Nanobody variants against a bacterial methyltransferase domain-containing protein

Target sequence: MWENRFATSPDYVFGTAPAQFMVDHRDHLIKGATALAVADGEGRNSVYMAEQGMDVTALEFAPSAIARAHKLASERGVSVEFLQRDIMNEPWPARTYDLVAGIFIQFVGPDGRRQQFQRMKDATKPGGLVMLHGYRPEQLDYGTGGPPNAENMYTEVILRAAFVGWDILVLKEYDREVQEGRGHSGMSALIDLIARKPA

Starting nanobody, numbered sequentially along the chain: EVQLVESGGGLVQPGGSLTLSCAASGSTIELMLMAWYRQAPGKKRELVAGITADGNTDYMDSVKGRFTISRDNAKNSVYLQMNSLRAEDTAVYYCAASVGLSARWGYWGQGTLVTVSS

Here is the predicted structure of the unmutated complex.
Amino acid sequence: MWENRFATSPDYVFGTAPAQFMVDHRDHLIKGATALAVADGEGRNSVYMAEQGMDVTALEFAPSAIARAHKLASERGVSVEFLQRDIMNEPWPARTYDLVAGIFIQFVGPDGRRQQFQRMKDATKPGGLVMLHGYRPEQLDYGTGGPPNAENMYTEVILRAAFVGWDILVLKEYDREVQEGRGHSGMSALIDLIARKPA
Amino acid sequence: EVQLVESGGGLVQPGGSLTLSCAASGSTIELMLMAWYRQAPGKKRELVAGITADGNTDYMDSVKGRFTISRDNAKNSVYLQMNSLRAEDTAVYYCAASVGLSARWGYWGQGTLVTVSS
């Protein structure tokens, strides 16, 4: 019998701690500001933003992930507005946000990505931020997770092109050993973007 | 939660064909990233084929033109059609699924053995 040595993890596939990217840039998580967490999953990042005092809305499709996110928010004593949404085919909330975050949201091809990015931009207030954290194509060489297609991953060229006219505060490619619950363990090829929308 | 069960493995001669199935339960696979991995004895697990939520597919070089990944959201299943099988395709094949809309693997099946031998 094959045994996955990571299969005995807690209920949360990626654990309950935020992505290190969120922690590293917590100075952008401004108390009282509004945030949208796109494809939030089990709530680890949206709950962290709410713990920093943000007014957080989170979009996710999977009912089981949303249920876990509600439980996490309750355990941490914070409020997050969790919305079930097919983020490709249903409208996003009509309001705009000070911060729009996409953490490992590379589940679509290039056309779908262009649409995702445009919706994130539209959801961002003038002067607000987009935060992206994801894999580079080099991730395929590690085999520790991520989308199966290089074209679905981010490069510096792709992200600069996607955010032409925005003020790029962070655009950083790096490799890091990542341990996030039972869902990811090992060296990862990563890229971060923090971009400010023109006023 | 999500459980993935692979089937369709077996013994096949070189040049033969097999269809692998991955049946999901506990949640819909709609909008999930899905993939097939394989692991031969003594080797690292390697990505064979993947399919995004919007149907974009990709394949490892050695299987392009021979293998086809597909999904059927109505049956909550993913398939791998394997044609023109070679001895080096011998491995345990695993289905993987993302957690919700994330681009990260959260669920793995137990695997199904494919043996290509004359």

All structures and binding outcomes here were predicted by computation, and none came from an assay.

Round 1. Glu30Arg changed a binder CDR1 residue that lay against target Phe61 and close to target Asp86. By the model, the variant was more likely to bind, and it became the best design so far. Arg30 kept the Phe61 contact and formed a salt bridge with Asp86, while binder Asn56 gained a contact with target Gly109. Turning a repulsion between two acids into an attraction probably explained the gain.

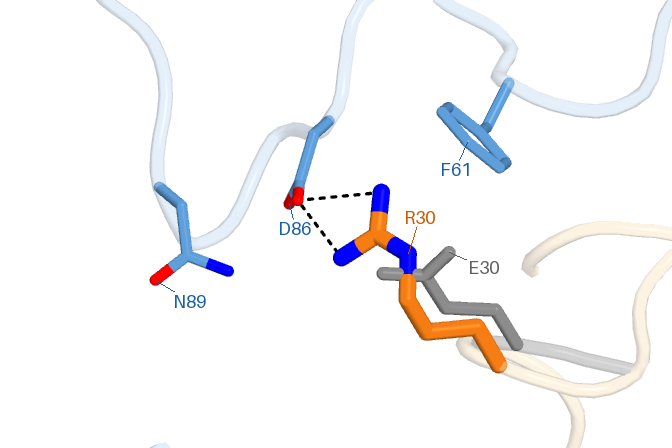
Glu30Arg, with the old side chain in gray, the new one in orange, and target Phe61, Asp86 and Asn89 in blue. Only one of the repeated predictions is pictured each time, with dashes for its possible hydrogen bonds; only those that persist from model to model count as bonds in the text.

Round 2. Thr52Arg replaced a CDR2 threonine that rested on target Phe107 and Val108. The model rated this variant far less likely to bind than the best design so far, and Thr52 stayed. No reliable pose emerged, but a long, charged side chain was presumably a poor match for a close-fitting hydrophobic patch.

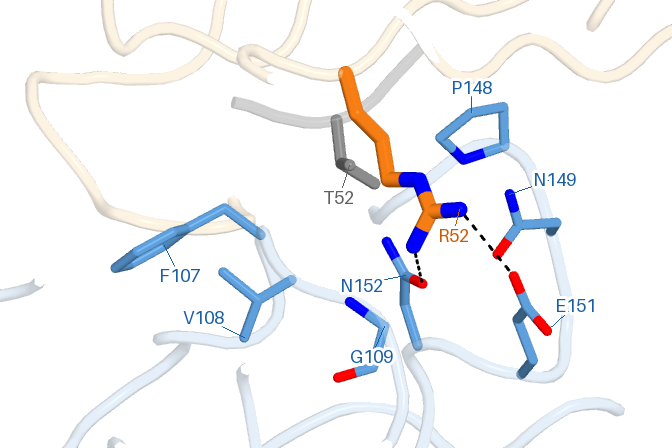
Thr52Arg beside target Phe107, Val108, Pro148 and Asn149.

Round 3. Gly106Arg added a side chain in CDR3, where the glycine only grazed target Val13, Phe14, Arg182 and His184. Binding was predicted to be less likely, so the glycine was kept. The new contacts could not be assigned with confidence. Arginine may have crowded the site, or the loop may have needed the backbone freedom of glycine.

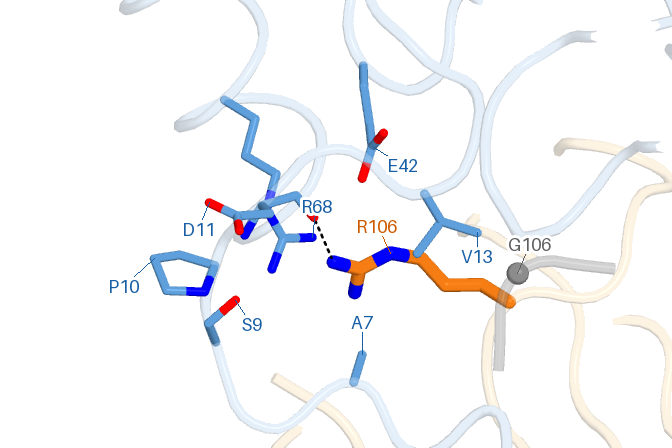
Gly106Arg with target Asp11, Val13, Glu42 and Arg68.

Round 4. Leu31Tyr put an aromatic ring in place of a CDR1 leucine that touched target Phe61, Asp86 and Met88. This design came out less likely to bind in the model and was set aside. Its placement on the target was uncertain. The rigid ring and its polar hydroxyl possibly fitted this patch less well than an aliphatic side chain.

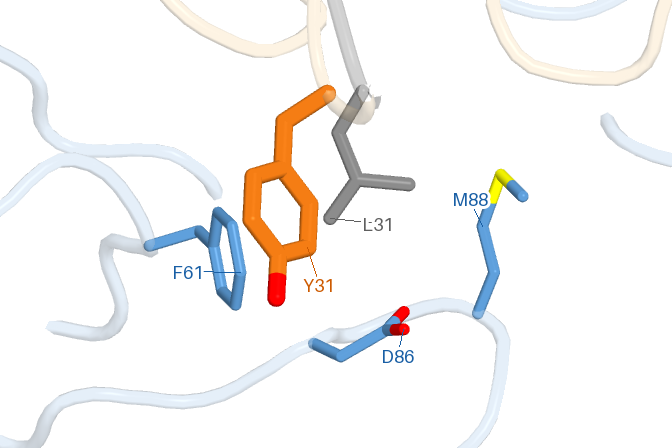
Leu31Tyr, with the variant laid onto the earlier design's pose, near target Phe61, Asp86 and Met88.

Round 5. Ala103Tyr enlarged a CDR3 residue that contacted target Gln106 and shared a backbone-to-backbone hydrogen bond with target Phe104. The predicted likelihood of binding fell sharply, and Ala103 was retained. The model gave no dependable complex. A hydrogen bond between backbones requires the chains to approach closely, which probably left too little room for a ring.

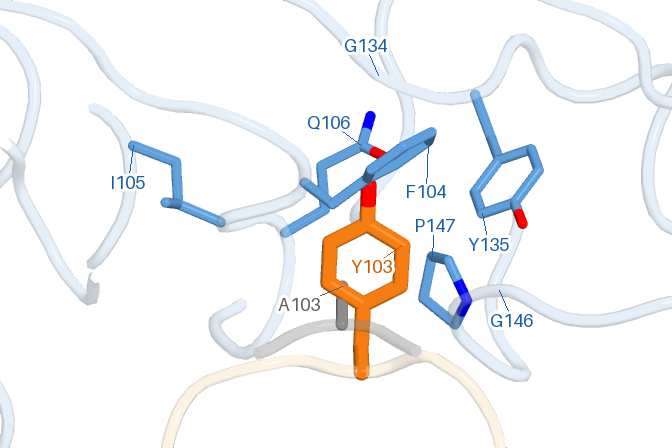
Ala103Tyr among target Phe104, Gln106, Tyr135 and Pro147.

Round 6. Leu31Val shortened the binder side chain that met target Phe61, Asp86 and Met88. Compared with the best design so far, the variant was less likely to bind, by the model, and it was dropped. With no trustworthy pose, the reason could only be inferred: valine, one carbon smaller, may not have reached far enough to cover the patch.

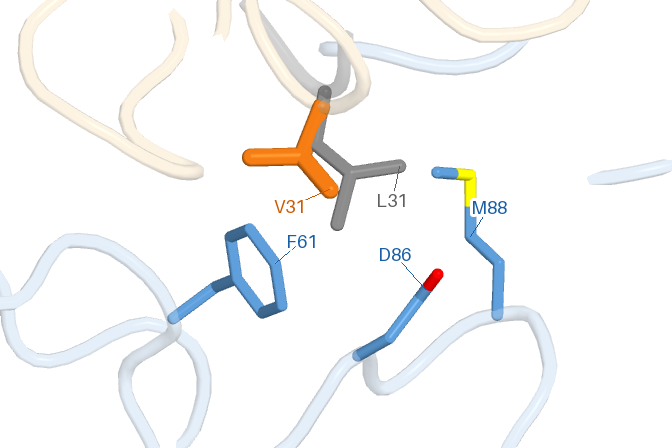
Leu31Val facing target Phe61, Asp86 and Met88.

Round 7. Leu31Trp exchanged the same leucine, next to target Phe61, Asp86 and Met88, for the largest aromatic residue. The model judged binding less likely, and leucine remained. The bound arrangement was unresolved. Taken with tyrosine and valine, the result suggested a site suited to an aliphatic side chain of about leucine's size.

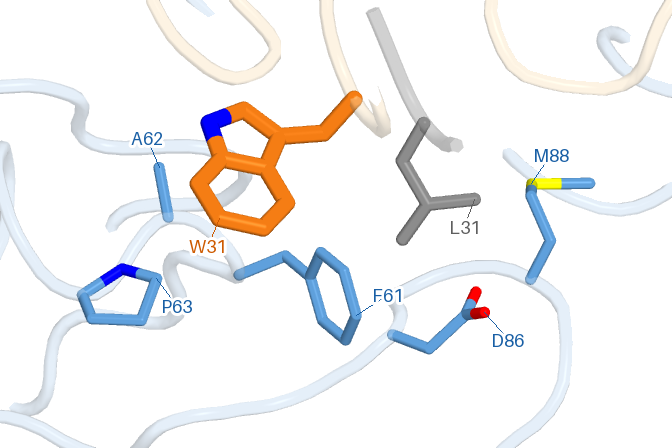
Leu31Trp with target Phe61, Pro63, Asp86 and Met88.

Round 8. Ala103Arg placed a long, basic side chain at the binder position that touched target Gln106 and paired with the backbone of target Phe104. The result was a design far less likely to bind, according to the model, and it was not carried forward. Its contacts were undetermined. Since flexible arginine fared as poorly as rigid tyrosine, bulk seemed to be the shared problem.

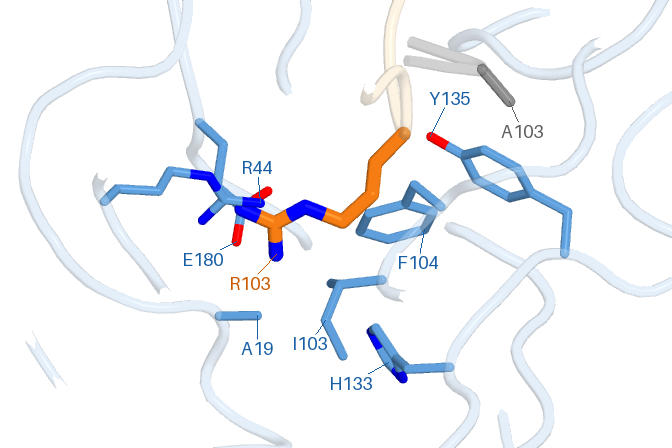
Ala103Arg, with the variant laid onto the earlier design's pose, near target Arg44, Phe104, Tyr135 and Glu180.

Round 9. Asp54Trp replaced a CDR2 aspartate that contacted target Met88 and Val108 and hydrogen-bonded to the backbone of target Gly109. Binding became much less likely in the prediction, so Asp54 stayed. The variant could not be placed reliably. Tryptophan cannot accept a hydrogen bond as a carboxylate does, and its bulk may also have pushed CDR2 off the target loop.

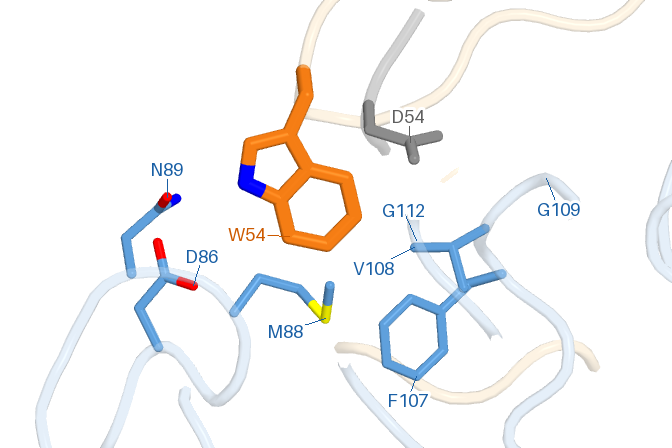
Asp54Trp beside target Met88, Phe107, Val108 and Gly109.

Round 10. Arg104Gly removed a CDR3 side chain that lay against target Phe14, Phe104 and Tyr135, hydrogen-bonded to that tyrosine, and formed a salt bridge with target Glu180, with the like charge of target Arg44 nearby. By the model, the variant was less likely to bind, and the arginine was kept. No clear pose was obtained. Losing the aromatic packing and polar bonds probably cost more than any relief from repulsion could repay.

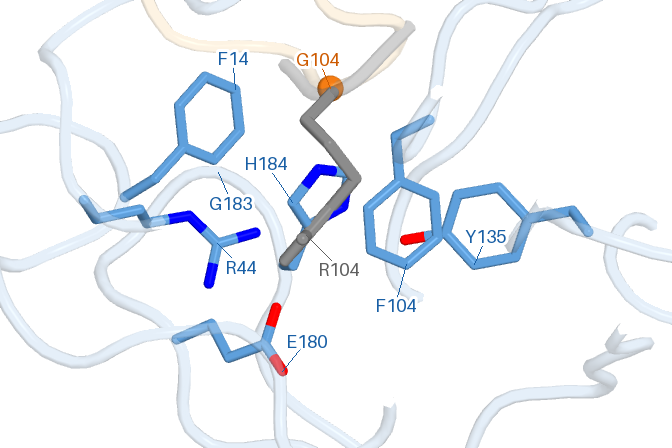
Arg104Gly among target Phe14, Arg44, Phe104, Tyr135 and Glu180.

Round 11. Val99Leu lengthened a CDR3 side chain in contact with target Val13, Phe14 and Glu42. The model found this variant far more likely to bind, and it became the best design so far, carrying Glu30Arg/Val99Leu. Leu99 touched the same target residues. Elsewhere, binder Ala103 gained a contact with target Pro147, while binder Trp105 and Tyr107 lost theirs with target Gly145 and Val13, respectively. These shifts did not explain so large a gain, but leucine may have filled the mostly hydrophobic site more completely.

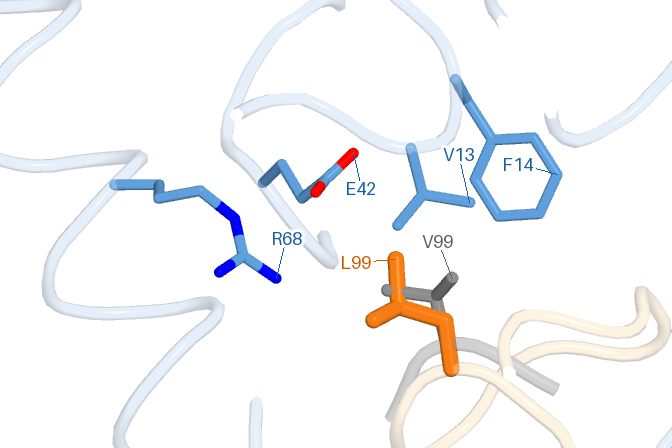
Val99Leu with target Val13, Phe14, Glu42 and Arg68.

Round 12. Leu33Ala trimmed a CDR1 leucine that sat against target Pro147 and Pro148. The modelled chance of binding dropped steeply, and Leu33 was retained. The predicted complex was too uncertain to interpret. Proline rings offer a nonpolar surface, which the lone methyl group of alanine probably could not cover.

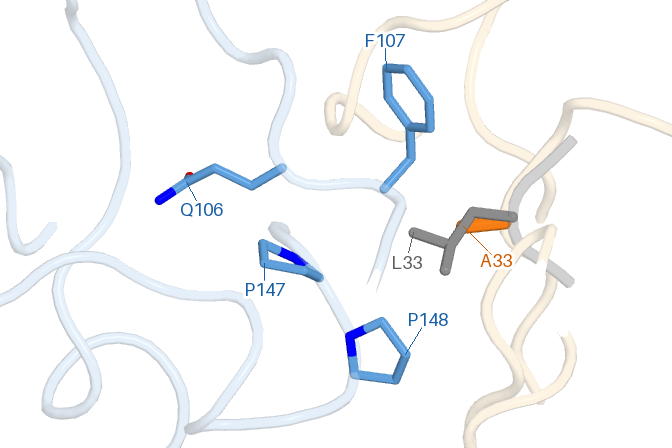
Leu33Ala near target Gln106, Phe107, Pro147 and Pro148.

Round 13. Ser102Arg changed a CDR3 serine that made only glancing contact with target Phe14, Phe104 and Phe107. This variant was predicted to be far less likely to bind and was discarded. Arg102 reached target Gly41 and came close to target Arg44. Binder Arg30 picked up contact with target Phe61, and the backbone of binder Thr57 gained a hydrogen bond to target Asn149. Charge repulsion from Arg44, perhaps with crowding, apparently outweighed those additions.

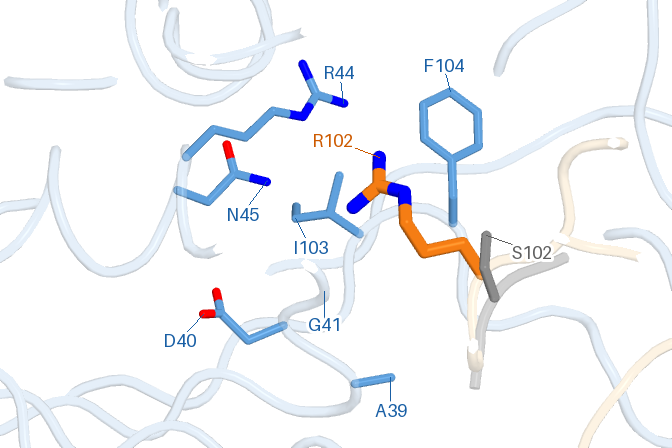
Ser102Arg beside target Asp40, Gly41, Arg44 and Phe104.

Round 14. Leu101Met altered a CDR3 residue that nestled among target Ala39, Glu60, Phe61, Ile87 and Phe107, with its backbone hydrogen-bonded to Glu60. Binding was far more likely, by the model, making Glu30Arg/Val99Leu/Leu101Met the best design so far. Met101 kept the same neighbours but lost the hydrogen bond. Binder Ala53 and Ala103 gained contacts with target Phe107 and Tyr135, respectively, and the backbone of binder Thr57 hydrogen-bonded to target Asn149. Unbranched, flexible methionine may have followed the pocket's shape better and let the surrounding loops settle closer.

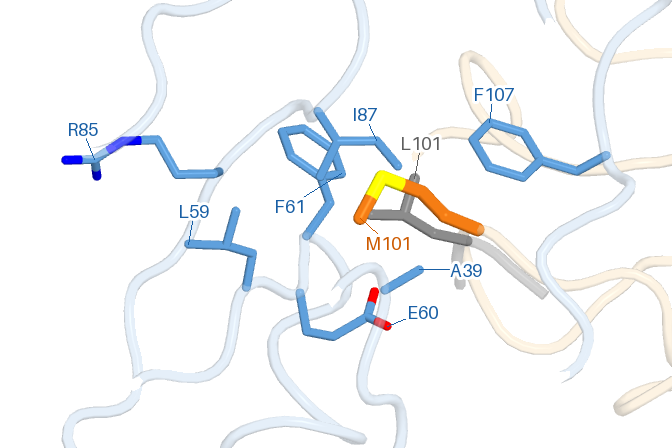
Leu101Met among target Ala39, Glu60, Phe61, Ile87 and Phe107.

Round 15. Leu99Asp introduced an acid where the binder's leucine met target Val13, Phe14 and Glu42. The prediction made this design much less likely to bind, and Leu99 stayed. Asp99 lost those contacts and merely brushed target Glu180, while binder Leu33 gained a contact with target Phe107. A carboxylate was probably unfavorable both against the hydrophobic pair and beside the negative charge of Glu42.

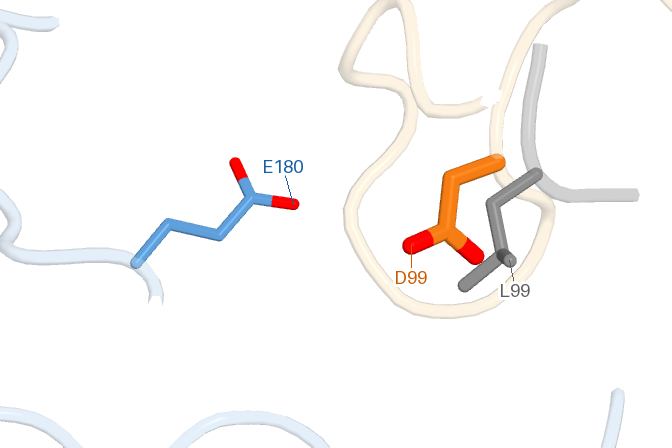
Leu99Asp, with the old binder laid onto the new pose, near target Glu180.

Round 16. Leu31Ile moved the branch point of a binder side chain that now touched target Phe61 and Asp86. The model rated the variant about as likely to bind as the best design so far, and the substitution was not adopted. Ile31 kept both contacts and also reached target Met88, as did binder Ala53. The added contacts brought no clear benefit, and matching leucine's size and aliphatic character was probably what mattered.

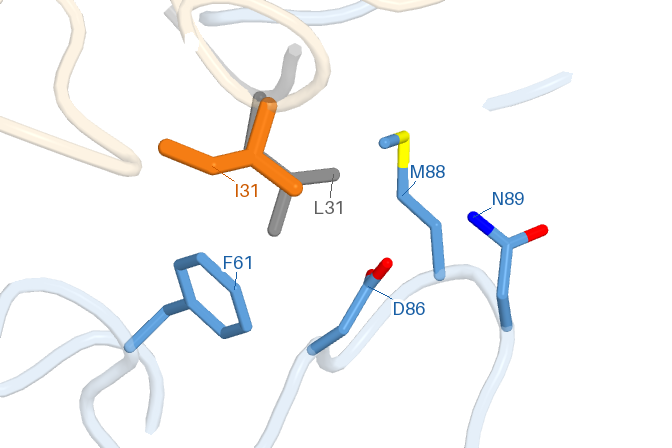
Leu31Ile with target Phe61, Asp86, Met88 and Asn89.

The best design overall was Glu30Arg/Val99Leu/Leu101Met. By the model, it was far more likely to bind than the starting nanobody, and its interface was predicted with confidence.

Final sequence: EVQLVESGGGLVQPGGSLTLSCAASGSTIRLMLMAWYRQAPGKKRELVAGITADGNTDYMDSVKGRFTISRDNAKNSVYLQMNSLRAEDTAVYYCAASLGMSARWGYWGQGTLVTVSS

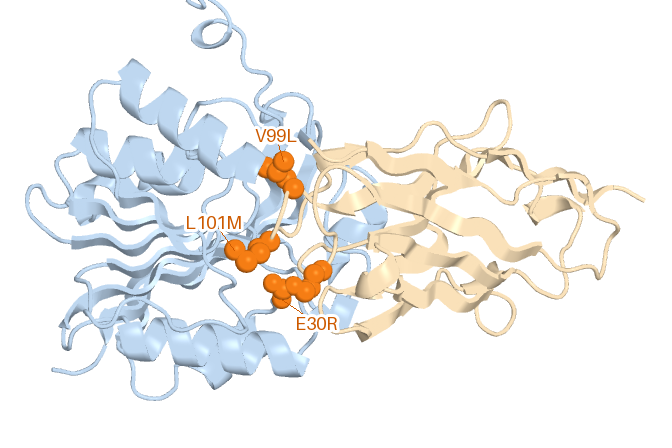
The whole final complex, with the target in pale blue, the binder in pale orange, and side chains that differ from the start as orange spheres.

Against this target, the predictions favor a binder whose CDR3 fits two largely hydrophobic sites. At binder position 99, against target Val13 and Phe14, they favor leucine over the smaller valine and strongly disfavor aspartate. At binder position 101, in the pocket lined by target Ala39, Phe61, Ile87 and Phe107, they favor methionine over leucine. Both large gains came from conservative substitutions that kept the same neighbours, which suggests that shape mattered more than new partners for those side chains.

Around these sites, the predictions favor arginine at binder positions 30 and 104, paired with target Asp86 and Glu180, respectively. They also favor leucine or isoleucine at binder position 31 against target Phe61, and leucine at position 33 over target Pro147 and Pro148. In CDR2, they support keeping the compact Thr52 and the hydrogen-bonding Asp54 along the target loop from Phe107 to Gly109.

The predictions argue against aromatic rings at binder position 31, bulky replacements at 52 and 54, and smaller side chains at 31, 33 and 104. They also favor leaving binder Ser102, Ala103 and Gly106 small, and avoiding added positive charge beside target Arg44. Light contact at a position did not mean that a larger side chain would be tolerated there.